# Nanobody mutations against a Planctomycetota acyl carrier protein

The target is an acyl carrier protein from Planctomycetota.

Target sequence: MLADVNIEKEVTSIVAEVTELEESEIWEKRDADFFKDLEIDSLLALEILALIEKKFKIQIPEEKLVDITSLNATIEMTKSTIEGK

Starting nanobody, numbered sequentially: QVQLVESGGGLVQAGDSLRLSCAASGRTDDILLMAWFRQAPGKEREFVAAIIRSYGRTYYADSVRGRFTISKDNAKNTVNLRMNSLKSEDTAIYYCAAVERLGLKDKFAPEKFEYWGQGTQVTVSS

A model of the two together, with the target as the first chain:
Amino acid sequence: MLADVNIEKEVTSIVAEVTELEESEIWEKRDADFFKDLEIDSLLALEILALIEKKFKIQIPEEKLVDITSLNATIEMTKSTIEGK
Amino acid sequence: QVQLVESGGGLVQAGDSLRLSCAASGRTDDILLMAWFRQAPGKEREFVAAIIRSYGRTYYADSVRGRFTISKDNAKNTVNLRMNSLKSEDTAIYYCAAVERLGLKDKFAPEKFEYWGQGTQVTVSS
């Protein structure tokens, strides 16, 4: 759906910005483990959550940090949070 | 533009407590994290503590963990540093700093921080 594509694009952009990698590289690695493969620790994961909250004007509880395990997982968490509002 | 103003520094004795405050003003909505740094004479600025504005998660340098507490009041756009059990090695100029993004490398390096206060002197005598 168009809304899902916008979420994918925006979350990919956020993760690319935080990791300082190109969006195409982040998308290519969309199933890669954030900690092991991209060196994203809990501080950076909270940065990603804060940026997602700002972009989509939603509130994401810190408990969702466990869902920040890959780009795809982050996209699905974001979709779920937006839809469950 | 963000402006940061520290207050609360002073001269205290070892074992005392002191509370620093940092007021942020201007376009503060985009601030991710606020932090305290310190610089002792002849040394480089070093990280002390940080707090994420949105989530309140805190981070501490090993040298202050358990003695210092960082806290925030988002309604007043302030960050506080409660310093307990002060030691002579805590003597330094303490700086408030803020950043909109940290990124992967050198997360608490002073070079990552875009906004800085003027500093407030803390002196701990024996």
């Amino acid at each position: 759906m168009l809304a899902d594509v916008n979420i994918e694009k925006e979350v990919t952009s956020i993760v690319a910005e935080v990791t300082e990698l190109e969006e195409s590289e982040i998308w290519e690695k969309r199933d890669a483990d954030f900690f092991k493969d991209l060196e994203i620790d809990s501080l950076l994961a909270l940065e990603i959550l804060a940026l997602i909250e700002k972009k989509f004007k939603i509130q994401i509880p810190e408990e969702k940090l466990v869902d920040i395990t890959s780009l795809n997982a982050t996209i699905e968490m974001t979709k779920s949070t937006i839809e469950g509002k | 533009q963000v402006q940061l103003v520290e207050s609360g520094g002073g001269l205290v004795q070892a074992g005392d407590s002191l509370r620093l405050s940092c007021a942020a003003s201007g376009r503060t909505d985009d601030i991710l994290l606020m932090a305290w740094f310190r610089q002792a004479p002849g040394k480089e600025r070093e990280f002390v503590a940080a707090i994420i504005r949105s989530y309140g998660r805190t981070y501490y340098a090993d040298s202050v963990r358990g003695r210092f507490t960082i806290s925030k009041d988002n309604a007043k756009n302030t960050v506080n540093l409660r310093m307990n059990s002060l030691k002579s090695e805590d003597t330094a100029i303490y700086y408030c700093a803020a950043v909109e993004r940290l990124g992967l490398k050198d997360k608490f390096a002073p070079e990552k921080f875009e906004y800085w206060g003027q500093g407030t002197q803390v002196t701990v005598s024996s």

All structures and effects here come from computational prediction, so real binding may differ.

## Step 1: Y55S

Y55S is expected to reduce affinity. In the nanobody's CDR2, Tyr55 lies against target Leu46, Leu49, Ala50, Glu53 and Glu62, and hydrogen bonds to Glu53 and the Ile60 backbone. The serine variant cannot be placed reliably, plausibly because such a short side chain neither covers this patch nor reaches those partners.

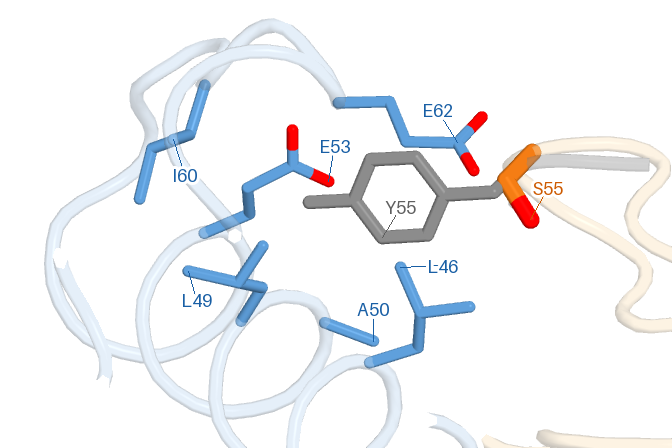
Y55S overlaid on the earlier pose near Leu46, Glu53 and Ile60, with the old side chain gray, the new one orange and target residues blue. Here and below, any dashes link polar atoms that lie close in one sampled model; some don't hold up in repeat predictions, and the text doesn't count them.

## Step 2: L33V

Predicted affinity falls with L33V, and the binding mode becomes uncertain. Leu33 in CDR1 only grazes target Leu43, so contacts don't explain the loss. It may support the nanobody's own loops.

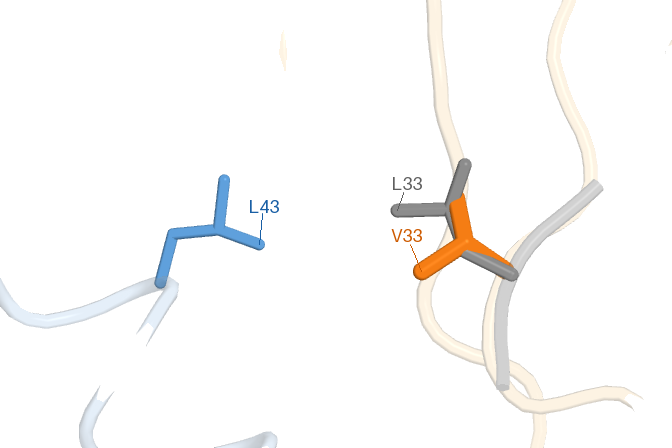
L33V beside target Leu43.

## Step 3: D30T/Y55R/G103P

This combination is predicted to be damaging, with no dependable docking. It removes Asp30's salt bridge to target Lys54, replaces the Tyr55 ring and stiffens CDR3 at Gly103, near target Glu47. Step 1 makes the tyrosine a suspect, but the mutations aren't separated.

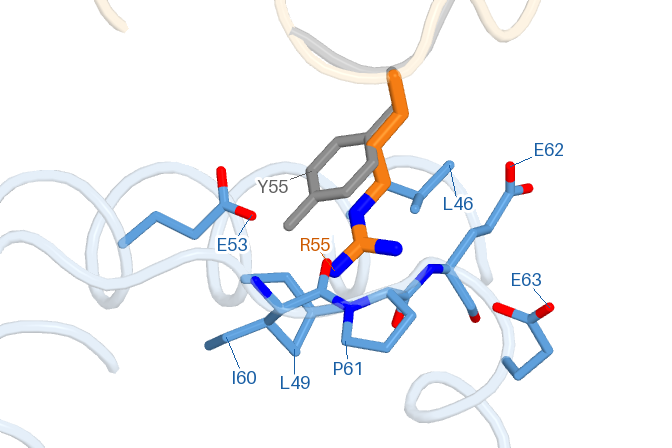
Y55R overlaid on the earlier pose near target Leu46, Glu53 and Glu62.

## Step 4: D30S/L104I

D30S/L104I is expected to hurt. Serine gives up the charge pairing with target Lys54, while isoleucine reshapes a CDR3 side chain resting on target Thr19 and Leu44. Without a trustworthy pose, neither can be singled out.

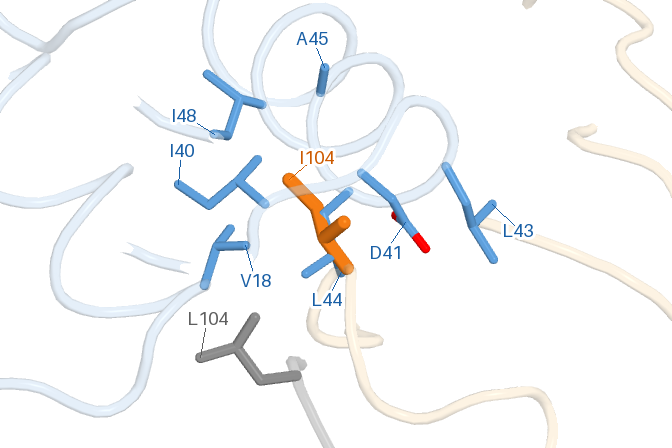
L104I overlaid on the earlier pose near target Val18 and Leu44.

## Step 5: L32K/R101V

Predicted binding is reduced, and the complex is poorly defined. Nanobody Leu32 originally sits against target Glu47, and Arg101 forms salt bridges with Glu17 and Glu47. Lysine might seem a natural partner for Glu47, but the pair does worse.

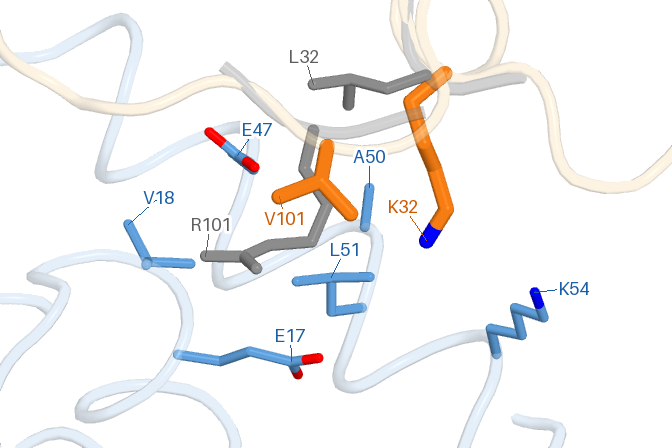
L32K/R101V overlaid on the earlier pose near target Glu17, Glu47 and Lys54.

## Step 6: R57N/K107T

R57N/K107T is predicted to be tolerated, without a gain. CDR2 residue 57 loses its salt bridge to target Glu62 but stays on Leu46. CDR3 residue 107 loses target Asp41 and Leu44 but keeps Leu43. Those salt bridges look dispensable, though a new backbone hydrogen bond from Gly103 to target Glu47 may compensate. The starting sequence remains the working design.

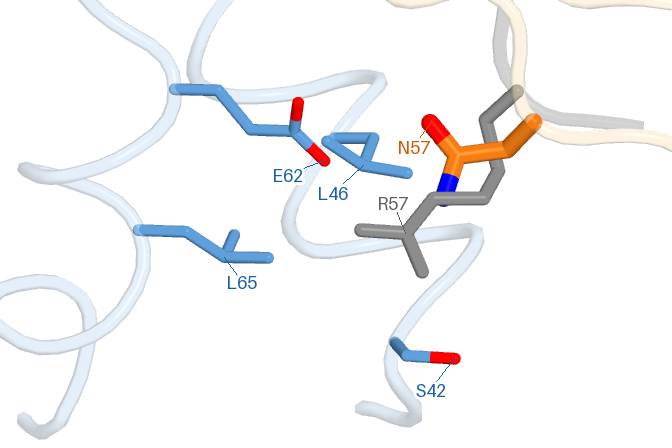
R57N near target Ser42, Leu46 and Glu62.

## Step 7: L32S/L102P/F108K

These mutations are expected to reduce affinity, and no convincing pose emerges. Nanobody Leu102 and Phe108 both contact target Leu43, while Leu32 contacts Glu47. Proline also lacks the backbone NH that Leu102 can offer Glu47. Losing both hydrophobic cover and that hydrogen bond could explain the result.

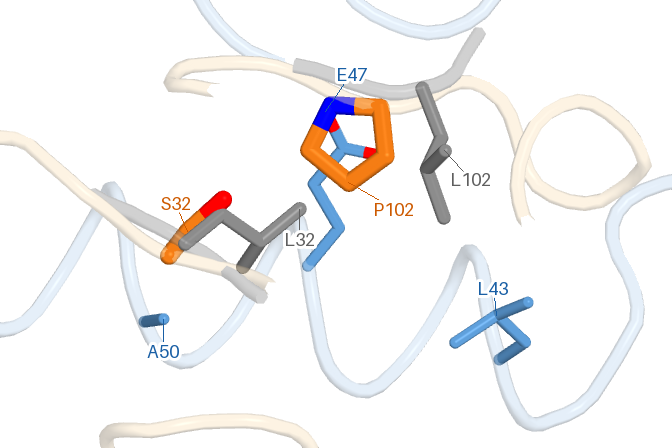
L32S/L102P overlaid on the earlier pose near target Leu43, Glu47 and Ala50.

## Step 8: I52K

I52K is predicted to be damaging. Ile52 in CDR2 nestles against target Leu43 and Leu46, and the lysine variant has no reliable placement. The target is acidic overall, but this spot is greasy, and burying a charge here is probably costly.

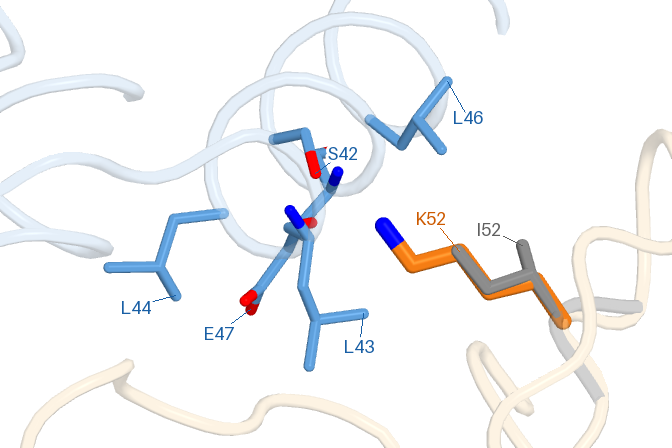
I52K overlaid on the earlier pose near target Leu43 and Leu46.

## Step 9: L102I

Predicted affinity falls with L102I, and the pose becomes doubtful. Leu102 touches target Leu43 and hydrogen bonds through its backbone to Glu47. Isoleucine is similarly hydrophobic but branches closer to the backbone, which may disturb that geometry.

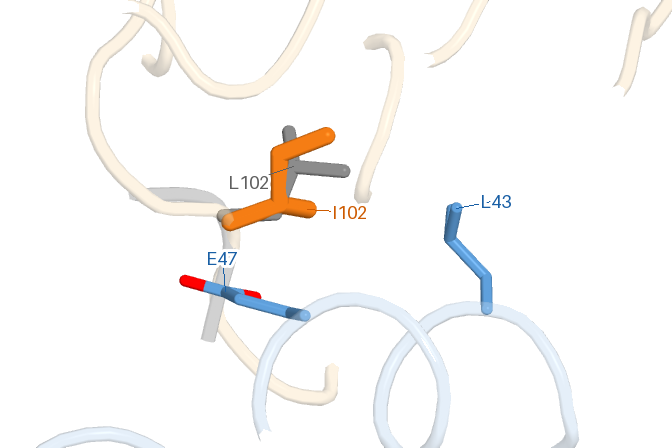
L102I beside target Leu43 and Glu47.

## Step 10: R101I

R101I is expected to enhance affinity and enters the working design. The salt bridges to target Glu17 and Glu47 disappear, but isoleucine still touches Glu17 and reaches Leu51. Nearby, the Gly103 backbone bonds to target Glu47, and nanobody Lys105 meets Glu20.

Nonpolar contact and a better seated CDR3 apparently outweigh the lost charge pairs. The loss with valine in step 5 could reflect its smaller size or the accompanying L32K.

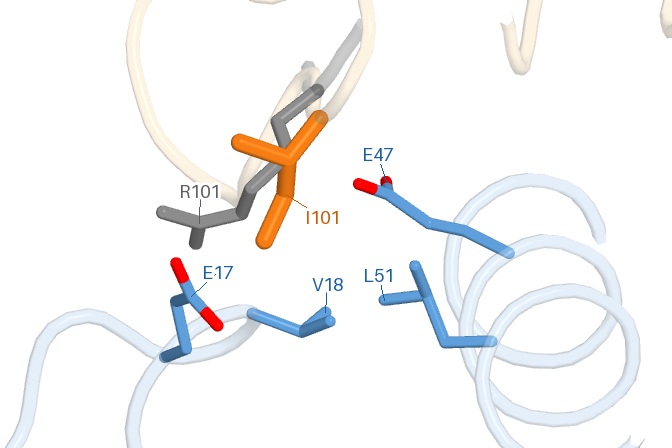
R101I among target Glu17, Val18, Glu47 and Leu51.

## Step 11: R57Y/L104S/K105R

Predicted binding is essentially unchanged, so these mutations aren't kept. Tyr57 replaces the salt bridge to target Glu62 with a hydrogen bond. Ser104 loses the backbone pairing with target Val18 but bonds to the Thr19 backbone, and Arg105 gains a salt bridge to Glu20. The gains and losses may simply cancel.

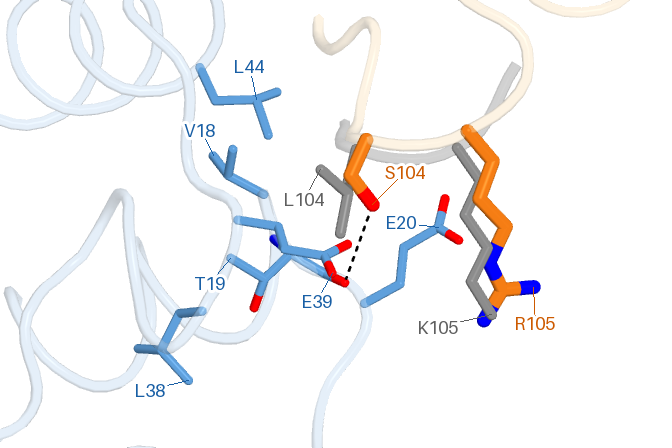
L104S/K105R near target Val18, Thr19, Glu20 and Leu44.

## Step 12: D30T/L32F

This CDR1 pair is expected to help and is carried forward. Where Leu32 contacted target Glu47, Phe32 spreads across Leu43, Leu46, Glu47 and Ala50. Thr30 gives up the salt bridge and only brushes target Lys54, while Arg57 picks up a hydrogen bond to target Ser42. The ring's broader coverage of the helix is the likeliest explanation, although neither mutation is tested alone.

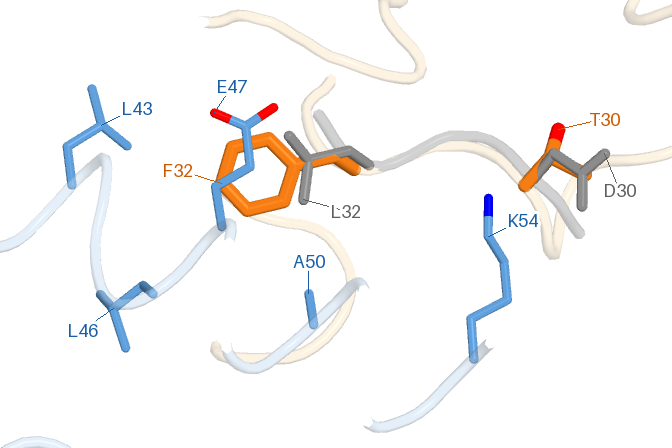
D30T/L32F near target Leu43, Leu46, Glu47, Ala50 and Lys54.

## Step 13: L104I

Predicted affinity rises with L104I, which joins the working design. Isoleucine retains leucine's backbone hydrogen bonds to target Val18 and Glu20 and its contact with Leu44. It adds packing against Thr19, Glu20 and Glu39, suggesting a snugger fit.

The same mutation was part of the loss in step 4, so D30S or the earlier background probably mattered there.

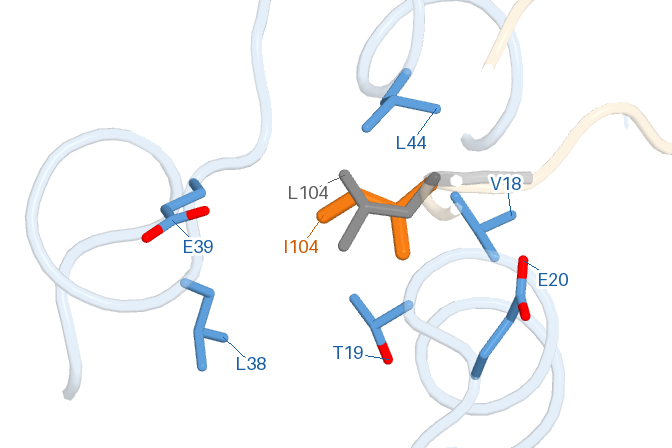
L104I among target Val18, Thr19, Glu20, Glu39 and Leu44.

## Step 14: R57A/K105S/K107R

Predicted binding is improved, and all three mutations are kept. Ala57 abandons target Ser42 and Glu62 and hardly reaches Leu46. Ser105 hydrogen bonds to target Glu20, as the Lys105 backbone did. Arg107 preserves the Asp41 salt bridge while moving from target Leu44 to Leu43.

Elsewhere, Leu102 loses contact with target Leu43, and Ile104 loses its backbone bond to Glu20. The contacts don't clearly account for the gain.

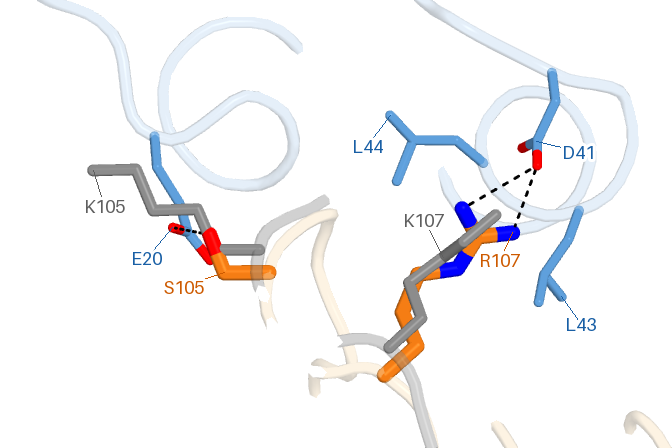
K105S/K107R near target Glu20, Asp41, Leu43 and Leu44.

## Step 15: Y55F/I104G

Y55F/I104G is expected to hurt and isn't adopted. Phe55 keeps the ring's packing but, lacking a hydroxyl, loses the hydrogen bonds to target Glu53 and Ile60. Gly104 loses the backbone pairing with target Val18 and most of the packing around Thr19, Glu20 and Leu44. Either loss could be responsible.

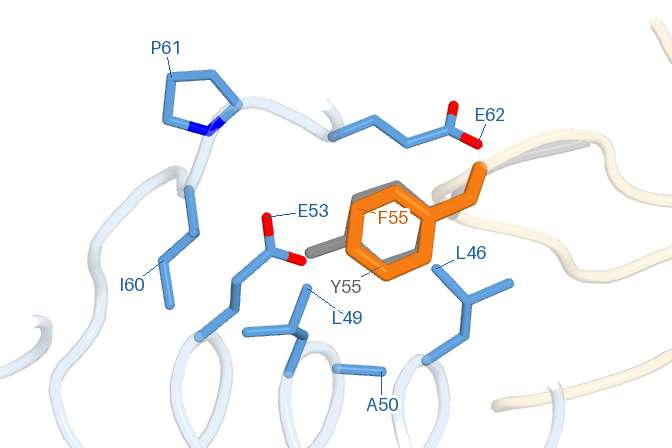
Y55F near target Leu46, Leu49, Glu53 and Ile60.

## Step 16: L33Y/S54I/G103N

Predicted affinity falls sharply, with no credible complex, so the working design stands. Nanobody Leu33 and Ser54 make only glancing contacts, with target Leu43 and with Ala50 and Glu53 respectively, while the Gly103 backbone bonds to Glu47. Every replacement is larger, so crowding or loop distortion is plausible.

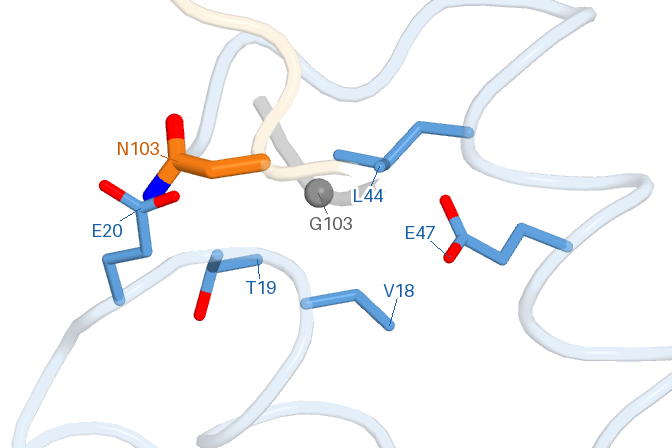
G103N overlaid on the earlier pose near target Val18, Leu44 and Glu47.

## What the predictions favor

The best design is the one from step 14, carrying D30T/L32F/R57A/R101I/L104I/K105S/K107R. Its predicted binding is far better than the starting nanobody's, and its interface is modelled with confidence.

Final sequence: QVQLVESGGGLVQAGDSLRLSCAASGRTDTIFLMAWFRQAPGKEREFVAAIIRSYGATYYADSVRGRFTISKDNAKNTVNLRMNSLKSEDTAIYYCAAVEILGISDRFAPEKFEYWGQGTQVTVSS

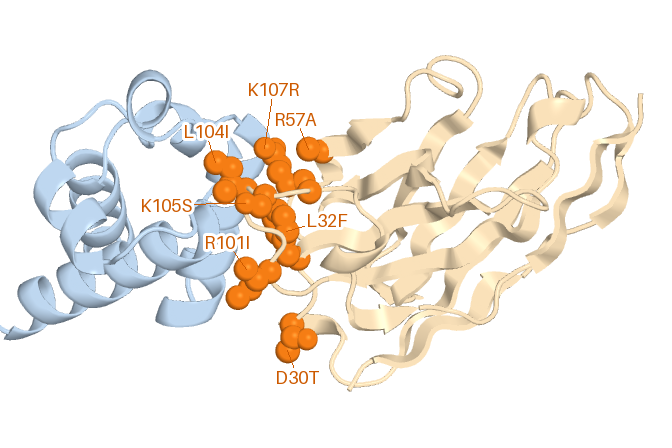
The final complex, with the target pale blue, the nanobody pale orange and mutated side chains as orange spheres.

The predictions favor hydrophobic coverage of the target helix bearing Leu43, Leu46 and Ala50, supplied by nanobody Phe32, Ile52, Tyr55, Tyr59 and Phe108. Tyrosine suits position 55, offering both a ring and a hydroxyl for target Glu53 and the Ile60 backbone.

In CDR3, they favor isoleucine at 101 and 104, with Leu102 and Gly103 presenting their backbones to target Glu47. Polar contacts complete the edge: Arg107 with target Asp41, and Ser105 and Lys112 with Glu20. The original salt bridges at nanobody positions 30, 57 and 101 appear expendable.

The changes to avoid are lysine at 52, serine at 55 and the seemingly conservative L33V and L102I. Replacing Gly103 also looks risky, though it is only tested in combinations. Despite the target's acidity, close nonpolar fit and backbone hydrogen bonds appear more valuable than positive charge.